# Editing an antibody against an OsmC family peroxiredoxin

An isoleucine juts from the start of a helix on the OsmC family peroxiredoxin of Demequina, offering a greasy foothold among charged neighbours. That helix and a nearby strand form the site for the antibody Fv followed here. All the structures and binding outcomes below come from computation, and none has been measured.

Target sequence: MITSKATTRWQGGLSDGKGLTSLGSGTAEVPVDWRQRSTGEGTSSTPEELLAAAHSACFAMALSNALEQNGTPPLEMRTDARVQFVPGEGITWSMLTVHAHVPGLDPIEFGRIAEDAKDNCPMSKALGAIDVSLESATLQQ

Starting design: VH: QVQLVQSGAEVKKPGASVKVSCKAFGYTFTNDLSHWVRQAPGQGLEWVGWIDPNSGETNYAQKFQGRVTMTRDTSISTAYMELSRLRSDDTAVYYCARGNVFDARRQIWGQGTMVTVSS VL: DIQMTQSPSSVSASVGDRVTIACRASESIRKYLNWYQQRPGKAPQLLIYAASKLKSGVPSRFSGSGSGTDFTLTINSLQPEDFATYYCQQNYSSTLTFGGGTKLEIK

Co-folded model of the target and the binder:
């Protein structure tokens, strides 16, 4: 059993306040604020961006494992996640993409394996209350 | 806004070749496969093959192996299907379609190109 | 290749009826099945993907079910615009195949 920790230090009210989110590993600290979350303006991060980072990382690990089990390990892959926040409604969807170099695999097979990995990814399972989709899965030549 | 526009109708004699074009608008052409599907008058849908515009890799239905060639020109976002040694049972509407295995929500079809093969 | 068998080949029904169309694959395709609607003179349009997921904008009277080899498209409370031909199609294999189609006609 593994437990991962993060801490957010927040000052002020919602609209004018600001926060700093620290990963328990010490590998990153990211500023967060409501202006960025609600409007997209500024240079800080958001809970949704942190969720997108977690989802893309989880998907990359799940897909790498699935490709290994298929006998076609990846040489390289890049995953992206986009997470939508609608004030008043919440987090509504997370949308994944992947581009990978996988010798010996055609794009139909890759797309199927990637779709399965999206469903089996622990973060996708945790996000069961929202729409989770795979927008694109493409092979590098 | 997002659409596939195909070349116009063709009338051919048996033994000739035809090349149908499919130009993509409003999306990144290289991110999705281009499929070709045909439909003879009064008949069902028949998959001809796909091309991956990013790599140029193709896969054809067995009955078209040796007669079909799919190509693309990424600089103008256009896919092509060429069918050679035409015969009368190749008379059909030929559709191109954008698709991928997992997210059919982005799937779109061209308007179709009628190819008539008659002696 | 994976053969897709649709039944029935045609069905007559009235507005308001419930219609069920079956599709059987020659081997397991898991959930990788699409349903299409085609009106005369038009390109096919996707209704359902991954066996049961509705494409955006498709009315909720359409539903899909099944996994493995046996699949069903159900249309509840038919509307005049639903009289068309319906196709299933597997995208599990790198060589895609369609069912033979089911023509839905007004009674």
């Amino acid at each position: 059993m593994i437990t991962s920790k993060a801490t957010t230090r927040w000052q002020g009210g919602l609209s004018d306040g600001k926060g700093l989110t620290s990963l328990g590993s010490g590998t990153a600290e990211v500023p967060v604020d409501w202006r960025q979350r609600s409007t997209g303006e500024g240079t800080s991060s958001t809970p949704e961006e942190l969720l997108a980072a977690a989802h893309s990382a989880c998907f990359a690990m799940a897909l790498s494992n699935a490709l290994e089990q298929n006998g076609t390990p990846p040489l390289e892959m890049r995953t992206d996640a986009r997470v939508q926040f609608v004030p008043g409604e919440g987090i509504t969807w997370s949308m994944l993409t992947v581009h990978a170099h996988v010798p010996g695999l055609d794009p139909i097979e890759f797309g199927r394996i990637a779709e399965d990995a999206k469903d089996n990814c622990p973060m996708s399972k945790a996000l069961g209350a929202i729409d989770v989709s795979l927008e694109s899965a493409t092979l590098q030549q | 806004q997002v659409q596939l526009v195909q070349s116009g109708a063709e009338v051919k004699k048996p033994g000739a070749s035809v090349k149908v074009s499919c130009k993509a608008f409003g999306y990144t052409f290289t991110n999705d496969l281009s499929h070709w599907v045909r439909q003879a008058p009064g008949q069902g849908l028949e998959w001809v093959g796909w091309i991956d515009p990013n790599s140029g890799e193709t896969n054809y239905a067995q009955k078209f192996q040796g007669r079909v060639t799919m190509t693309r020109d990424t600089s103008i976002s256009t896919a092509y299907m060429e069918l050679s040694r035409l015969r009368s049972d190749d008379t059909a509407v030929y559709y191109c379609a954008r698709g991928n295995v997992f997210d059919a929500r982005r799937q779109i079809w061209g308007q179709g190109t009628m190819v008539t093969v008659s002696s | 290749d994976i053969q897709m068998t649709q039944s029935p080949s045609s069905v007559s029904a009235s507005v308001g009826d419930r219609v069920t169309i079956a599709c059987r694959a020659s081997e397991s395709i898991r959930k990788y099945l699409n349903w299409y609607q085609q009106r005369p003179g038009k390109a096919p349009q996707l209704l359902i993907y991954a066996a049961s997921k509705l494409k955006s904008g498709v009315p909720s009277r359409f539903s899909g079910s099944g996994s493995g080899t046996d699949f069903t498209l159900t249309i509840n409370s038919l509307q005049p615009e639903d009289f068309a031909t319906y196709y299933c199609q597997q995208n599990y294999s790198s060589t895609l195949t369609f069912g033979g189609g089911t023509k839905l006609e007004i009674k």

The prefixes H: and L: mark the antibody's heavy and light chains, and unprefixed residues belong to the target. Numbering runs sequentially along each chain. A script chooses the edits, making each mutant from the best design so far, called the parent.

## L:Tyr92Gly/L:Leu96Tyr

L:Tyr92 rests against Arg112 and hydrogen-bonds to it through its own backbone, while L:Leu96 touches Ile108. What happens when one shrinks and the other grows?

Prediction: The mutant underperforms in silico. It cannot be placed reliably, so lost packing and crowding at Ile108 are only possible explanations.

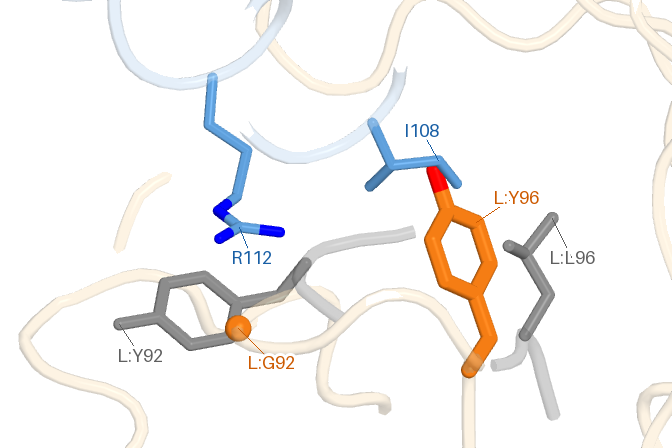
L:Tyr92Gly/L:Leu96Tyr beside Ile108 and Arg112, with old side chains gray, new ones orange and target residues blue. Here and below, any dashes link polar atoms that lie close in one sampled model; some don't hold up in repeat predictions, and the text doesn't count them.

## H:Phe29Ser/H:Phe102Val

H:Phe29 has no steady target contact, whereas H:Phe102 spans Gly111, Glu115 and the strand from Leu134 to Ala137. How do smaller residues fare?

Prediction: Predicted affinity is higher, and this becomes the parent. H:Val102 keeps Gly111, Leu134 and Ser136, and H:Asn31 now reaches Thr138. Valine may fit more easily between helix and strand, though H:Ser29 could contribute indirectly.

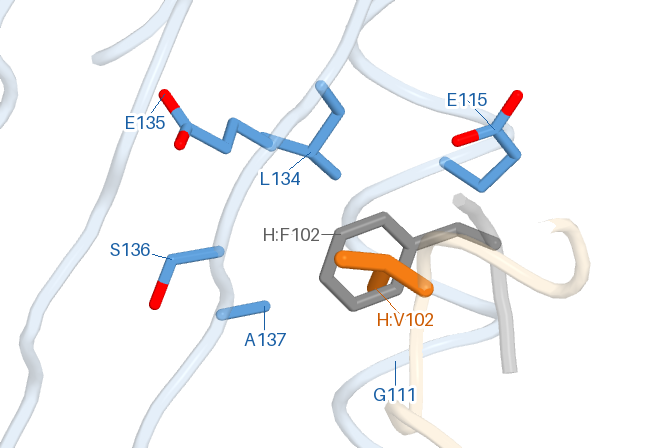
H:Phe102Val among Gly111, Glu115 and Leu134 to Ala137.

## L:Ser94Tyr

L:Ser94 hydrogen-bonds to Asp106 and sits against Ile108. Can tyrosine's hydroxyl do the same job?

Prediction: This edit is predicted to impair binding severely. No dependable pose emerges, but the ring is probably too large for serine's niche.

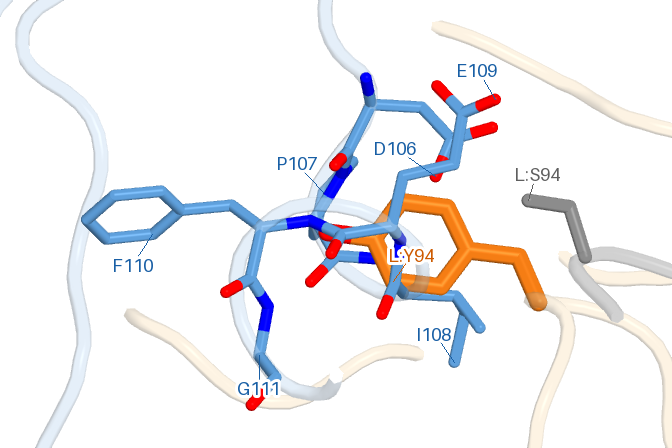
L:Ser94Tyr overlaid on the parent's pose, near Asp106 to Gly111.

## H:Arg106Lys/L:Tyr32Phe/L:Ser94Val

H:Arg106 forms a salt bridge with Glu135, and L:Ser94 bonds to Asp106. L:Tyr32 lies along Arg112, Glu115 and Asp116, hydrogen-bonding to Asp116 and the Arg112 backbone. Are similarly sized replacements interchangeable with them?

Prediction: The mutant is a far poorer predicted binder, with an uncertain pose. Removing hydrogen-bonding hydroxyls is a plausible cause, though no edit is isolated.

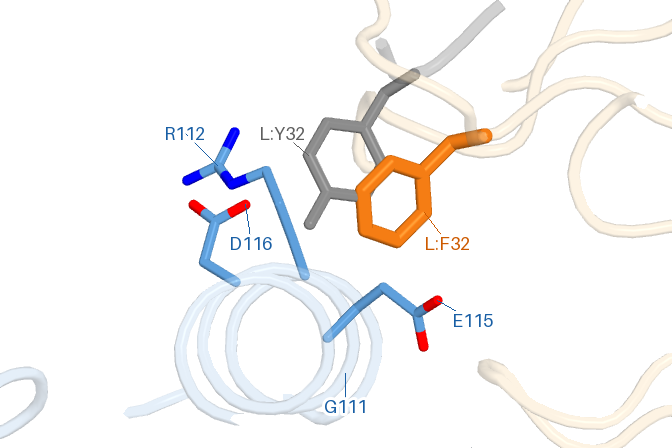
L:Tyr32Phe facing Gly111, Arg112, Glu115 and Asp116.

## L:Lys31Asn/L:Ser94Met

L:Lys31 pairs with the acids Glu115 and Asp119, while L:Ser94 meets Asp106 and Ile108. What do a neutral amide and a flexible hydrophobe bring?

Prediction: The calculation strongly disfavors the pair and leaves the pose unresolved. Asparagine cannot form salt bridges and methionine has no hydroxyl, so either could be responsible.

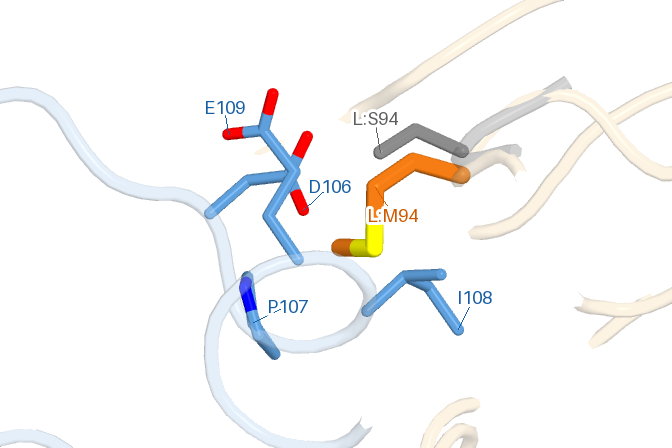
L:Ser94Met laid onto the parent's pose beside Asp106 to Glu109.

## H:Asn31Phe/H:Val102Gln/L:Tyr32Arg

H:Asn31 touches Thr138, H:Val102 contacts Gly111, Leu134 and Ser136, and L:Tyr32 bonds to Arg112 and Asp116. How does new chemistry at all three perform?

Prediction: Predicted affinity is far lower, and the new contacts are unknown. Arginine might be repelled by Arg112, and glutamine may be too polar for valine's spot.

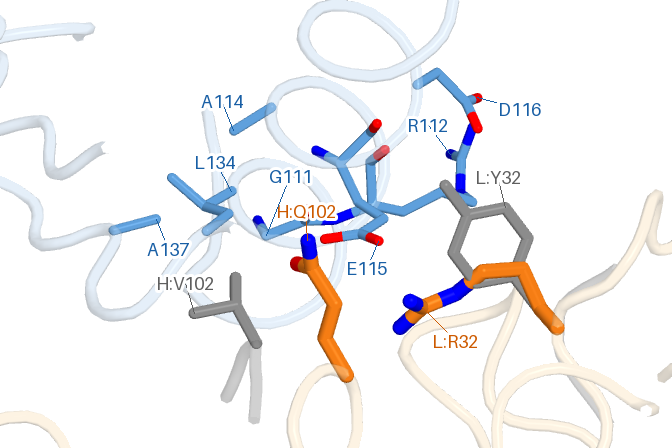
H:Val102Gln/L:Tyr32Arg overlaid on the parent's pose, near Gly111, Arg112, Asp116 and Leu134.

## L:Arg30Tyr/L:Tyr32Phe

L:Arg30 makes a salt bridge to Asp116 but lies near the positive Arg112. L:Tyr32 hydrogen-bonds to both. Does a more hydrophobic loop suit this helix?

Prediction: The mutant underperforms badly in silico. Its placement is unreliable, but both edits remove groups that engage Asp116, which may explain the drop.

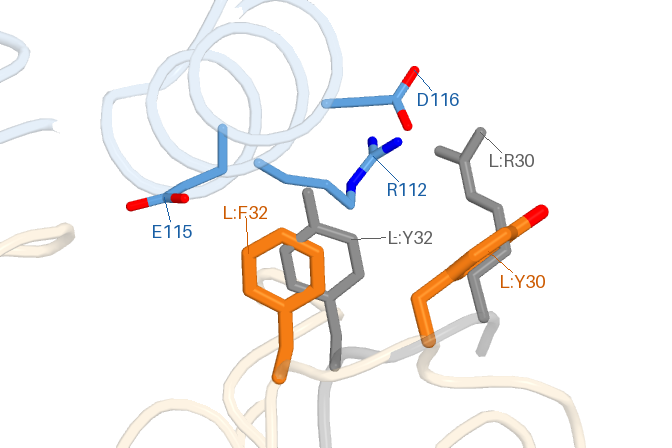
L:Arg30Tyr/L:Tyr32Phe with Arg112, Glu115 and Asp116.

## H:Glu57Met

H:Glu57 sits close to Asp106, another negative charge. What does an uncharged side chain do here?

Prediction: The edit is predicted to improve binding and is carried forward. H:Met57 leans against Asp106, while elsewhere the H:Arg106 salt bridge to Glu135 disappears. Relief of charge repulsion is the likely benefit.

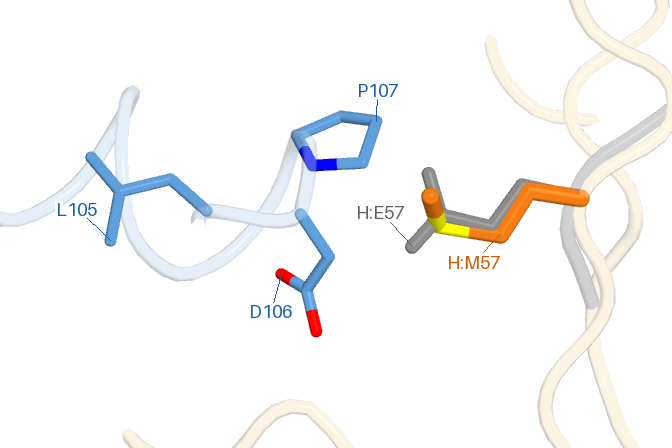
H:Glu57Met next to Leu105, Asp106 and Pro107.

## H:Asn31Ser/H:Trp50Asn/H:Val102Tyr

H:Asn31 contacts Thr138, H:Trp50 covers Asp106, Pro107 and Ile108, and H:Val102 sits between helix and strand. What if aromatic bulk moves from one loop to another?

Prediction: The result is a much poorer predicted binder, without a trustworthy pose. Losing tryptophan's broad surface could hurt, as could returning a ring to H:102.

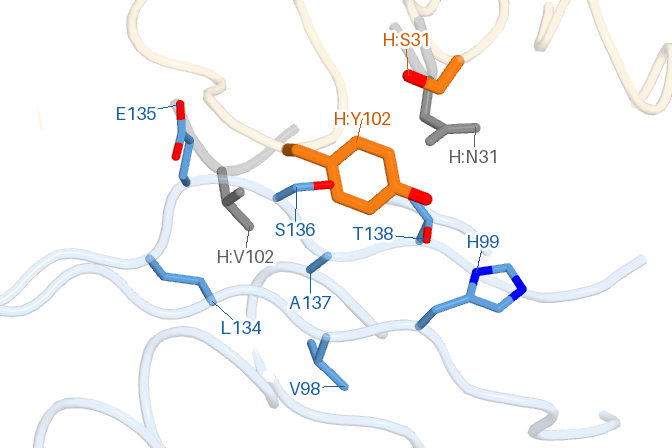
H:Asn31Ser/H:Val102Tyr on the parent's pose, near Val98, His99 and Leu134 to Thr138.

## H:Ser55Tyr/L:Asn91Met/L:Tyr92Leu

H:Ser55 touches Gln141, L:Asn91 grazes Ile108, and L:Tyr92 lies against Arg112. How does this combination compare?

Prediction: It is heavily disfavored by the calculation. Yet H:Tyr55 contacts Leu139 to Gln141 and bonds to the Leu139 backbone, while both light-chain replacements keep the old interactions. The contacts do not explain this result.

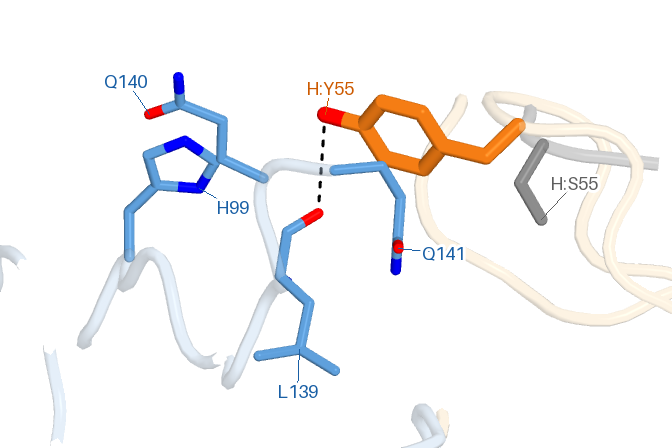
H:Ser55Tyr with His99, Leu139, Gln140 and Gln141.

## H:Asp103Asn/L:Asn91Tyr

H:Asp103 only brushes Glu135, as L:Asn91 does Ile108. Do such marginal positions matter?

Prediction: The mutant outperforms the parent in silico and replaces it. H:Asn103 hydrogen-bonds to Glu135, while L:Tyr91 stays marginal. Turning an acid into a hydrogen-bond donor probably suits the glutamate, though the two edits are not separated.

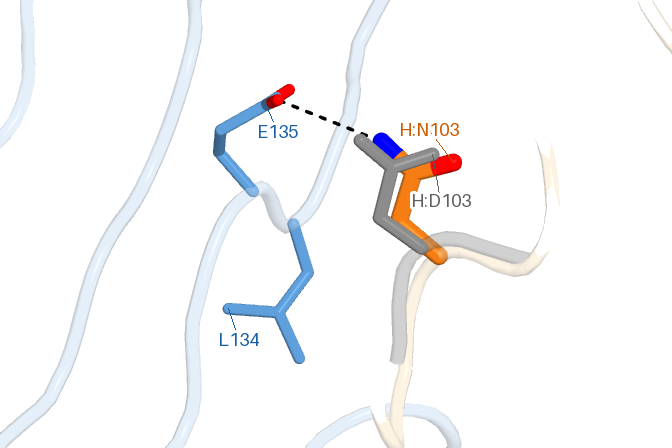
H:Asp103Asn beside Leu134 and Glu135.

## L:Tyr32Lys

L:Tyr32 lies across Arg112, Glu115 and Asp116. With those acids nearby, how does a positive charge fare?

Prediction: Predicted affinity falls sharply, and no clear pose is found. Charge apparently cannot substitute for tyrosine's combination of ring and hydroxyl.

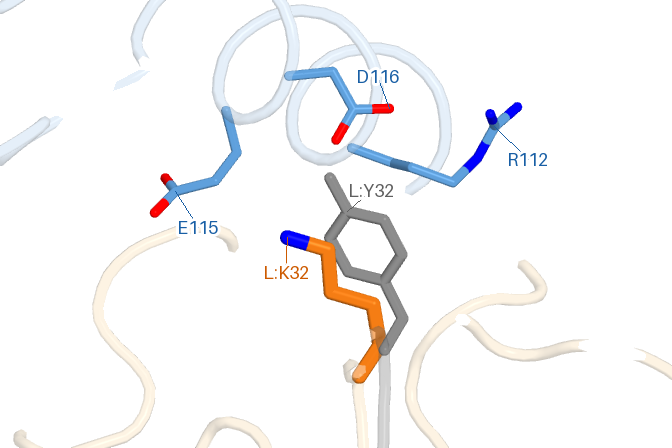
L:Tyr32Lys facing Arg112, Glu115 and Asp116.

## H:Ser29Phe/L:Ser94Gly

H:Ser29 has no lasting target contact, while L:Ser94 engages Asp106 and Ile108. What follows from restoring phenylalanine and removing the light-chain side chain?

Prediction: Together they are predicted to impair binding greatly. L:Gly94 only skims its neighbours, and H:Phe29 gains no steady contact. Heavy-chain contacts with Thr138 and Pro107 are lost, as is the H:Arg105 salt bridge to Glu135. The missing Asp106 hydrogen bond is a likely factor, but the reversion may also count.

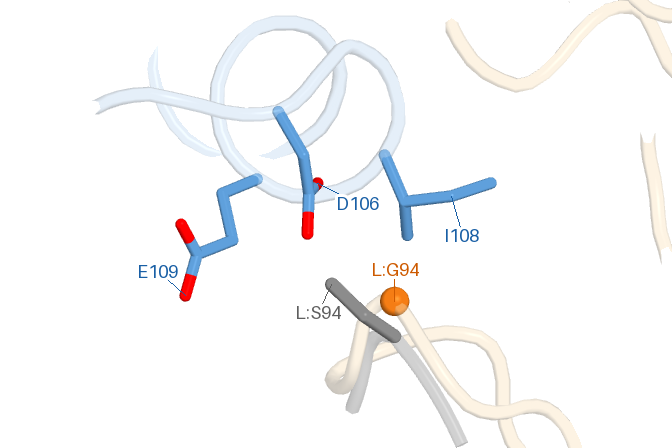
L:Ser94Gly near Asp106, Ile108 and Glu109.

## H:Met57Gln/H:Asn100His/L:Leu96Val

H:Met57 touches Asp106, H:Asn100 bonds to the Glu135 backbone, and L:Leu96 now just grazes Ile108. What is the net effect of editing them?

Prediction: This mutant is a poorer predicted binder. H:Gln57 keeps Asp106, H:His100 trades the backbone bond for contact with Ser136 and Ala137, and L:Val96 remains marginal. L:Ser94 loses touch with Ile108, so looser packing there may contribute.

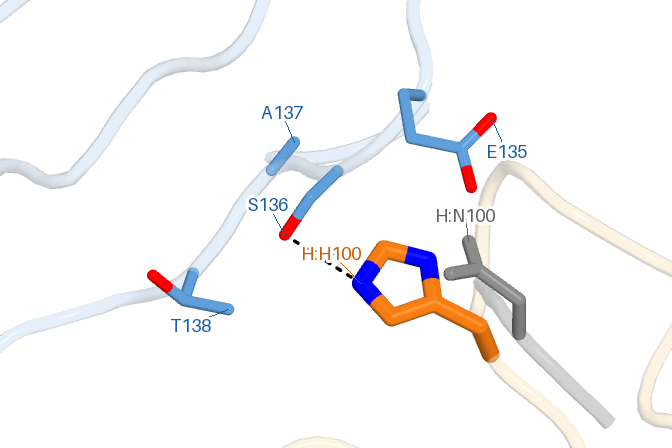
H:Asn100His along Glu135 to Thr138.

## H:Asn54Ser/L:Tyr92Asp

H:Asn54 hydrogen-bonds to Gln141, and L:Tyr92 rests against Arg112. Can an acid pair with that arginine?

Prediction: The calculation disfavors the mutant by a wide margin. L:Asp92 keeps the backbone bond but loses the packing and forms no salt bridge, while H:Ser54 scarcely reaches Leu139 and Gln141. The pose shifts, giving light-chain lysines new salt bridges as heavy-chain contacts with Pro107, Leu134 and Glu135 are lost. The charge pairs seemingly fail to compensate.

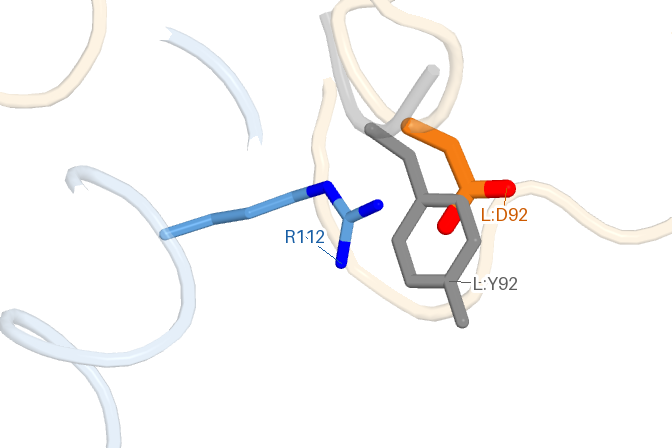
L:Tyr92Asp beside Arg112.

## H:Asn100His/H:Ala104Leu/L:Arg30Ser

H:Asn100 bonds to the Glu135 backbone, H:Ala104 has no steady contact, and L:Arg30 pairs with Asp116 close to Arg112. How does histidine fare in this company?

Prediction: The mutant is favored by the calculation and becomes the parent. H:His100 again meets Ser136 and Ala137, now also bonding to the Ala137 backbone, and H:Asn103 picks up the Glu135 backbone. H:Leu104 makes no steady contact, and L:Ser30 just brushes Asp116. Better strand bonding and less repulsion from Arg112 may both help.

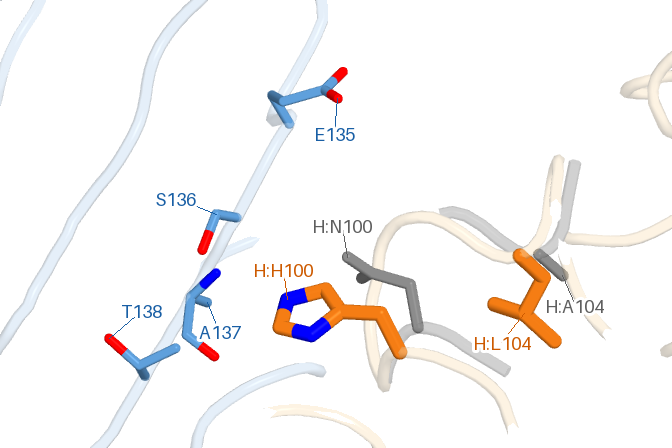
H:Asn100His/H:Ala104Leu with Glu135 to Thr138.

## What this target wants

That last mutant is the best overall, a far better predicted binder than the start, with a confidently modelled interface. It carries H:Phe29Ser/H:Glu57Met/H:Asn100His/H:Phe102Val/H:Asp103Asn/H:Ala104Leu and L:Arg30Ser/L:Asn91Tyr.

Final design: VH: QVQLVQSGAEVKKPGASVKVSCKAFGYTSTNDLSHWVRQAPGQGLEWVGWIDPNSGMTNYAQKFQGRVTMTRDTSISTAYMELSRLRSDDTAVYYCARGHVVNLRRQIWGQGTMVTVSS VL: DIQMTQSPSSVSASVGDRVTIACRASESISKYLNWYQQRPGKAPQLLIYAASKLKSGVPSRFSGSGSGTDFTLTINSLQPEDFATYYCQQYYSSTLTFGGGTKLEIK

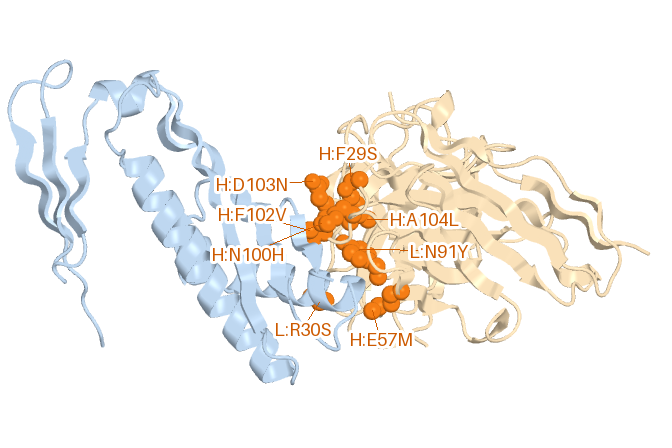
The final complex, with the target pale blue, the binder pale orange and side chains that differ from the start as orange spheres.

The predictions favor hydrophobic cover over Pro107 and Ile108, supplied by H:Leu33, H:Trp50 and H:Val101. Beside Asp106, they prefer a small hydrogen-bonding serine at L:94 and neutral methionine over glutamate at H:57. Farther along the helix, favored designs keep the ring and hydroxyl of L:Tyr32, the ring of L:Tyr92 against Arg112, and the positive L:Lys31 by Glu115 and Asp119.

Along the strand, they favor compact valine at H:102 and hydrogen-bonding histidine and asparagine at H:100 and H:103, with H:Arg105 pairing with Glu135. Only L:32, L:94 and H:57 are tested alone, so the other preferences are less certain.

The calculations argue against replacing L:Tyr32 or L:Ser94, setting acids beside Asp106 or Glu135, and assuming that extra contacts alone will raise predicted affinity.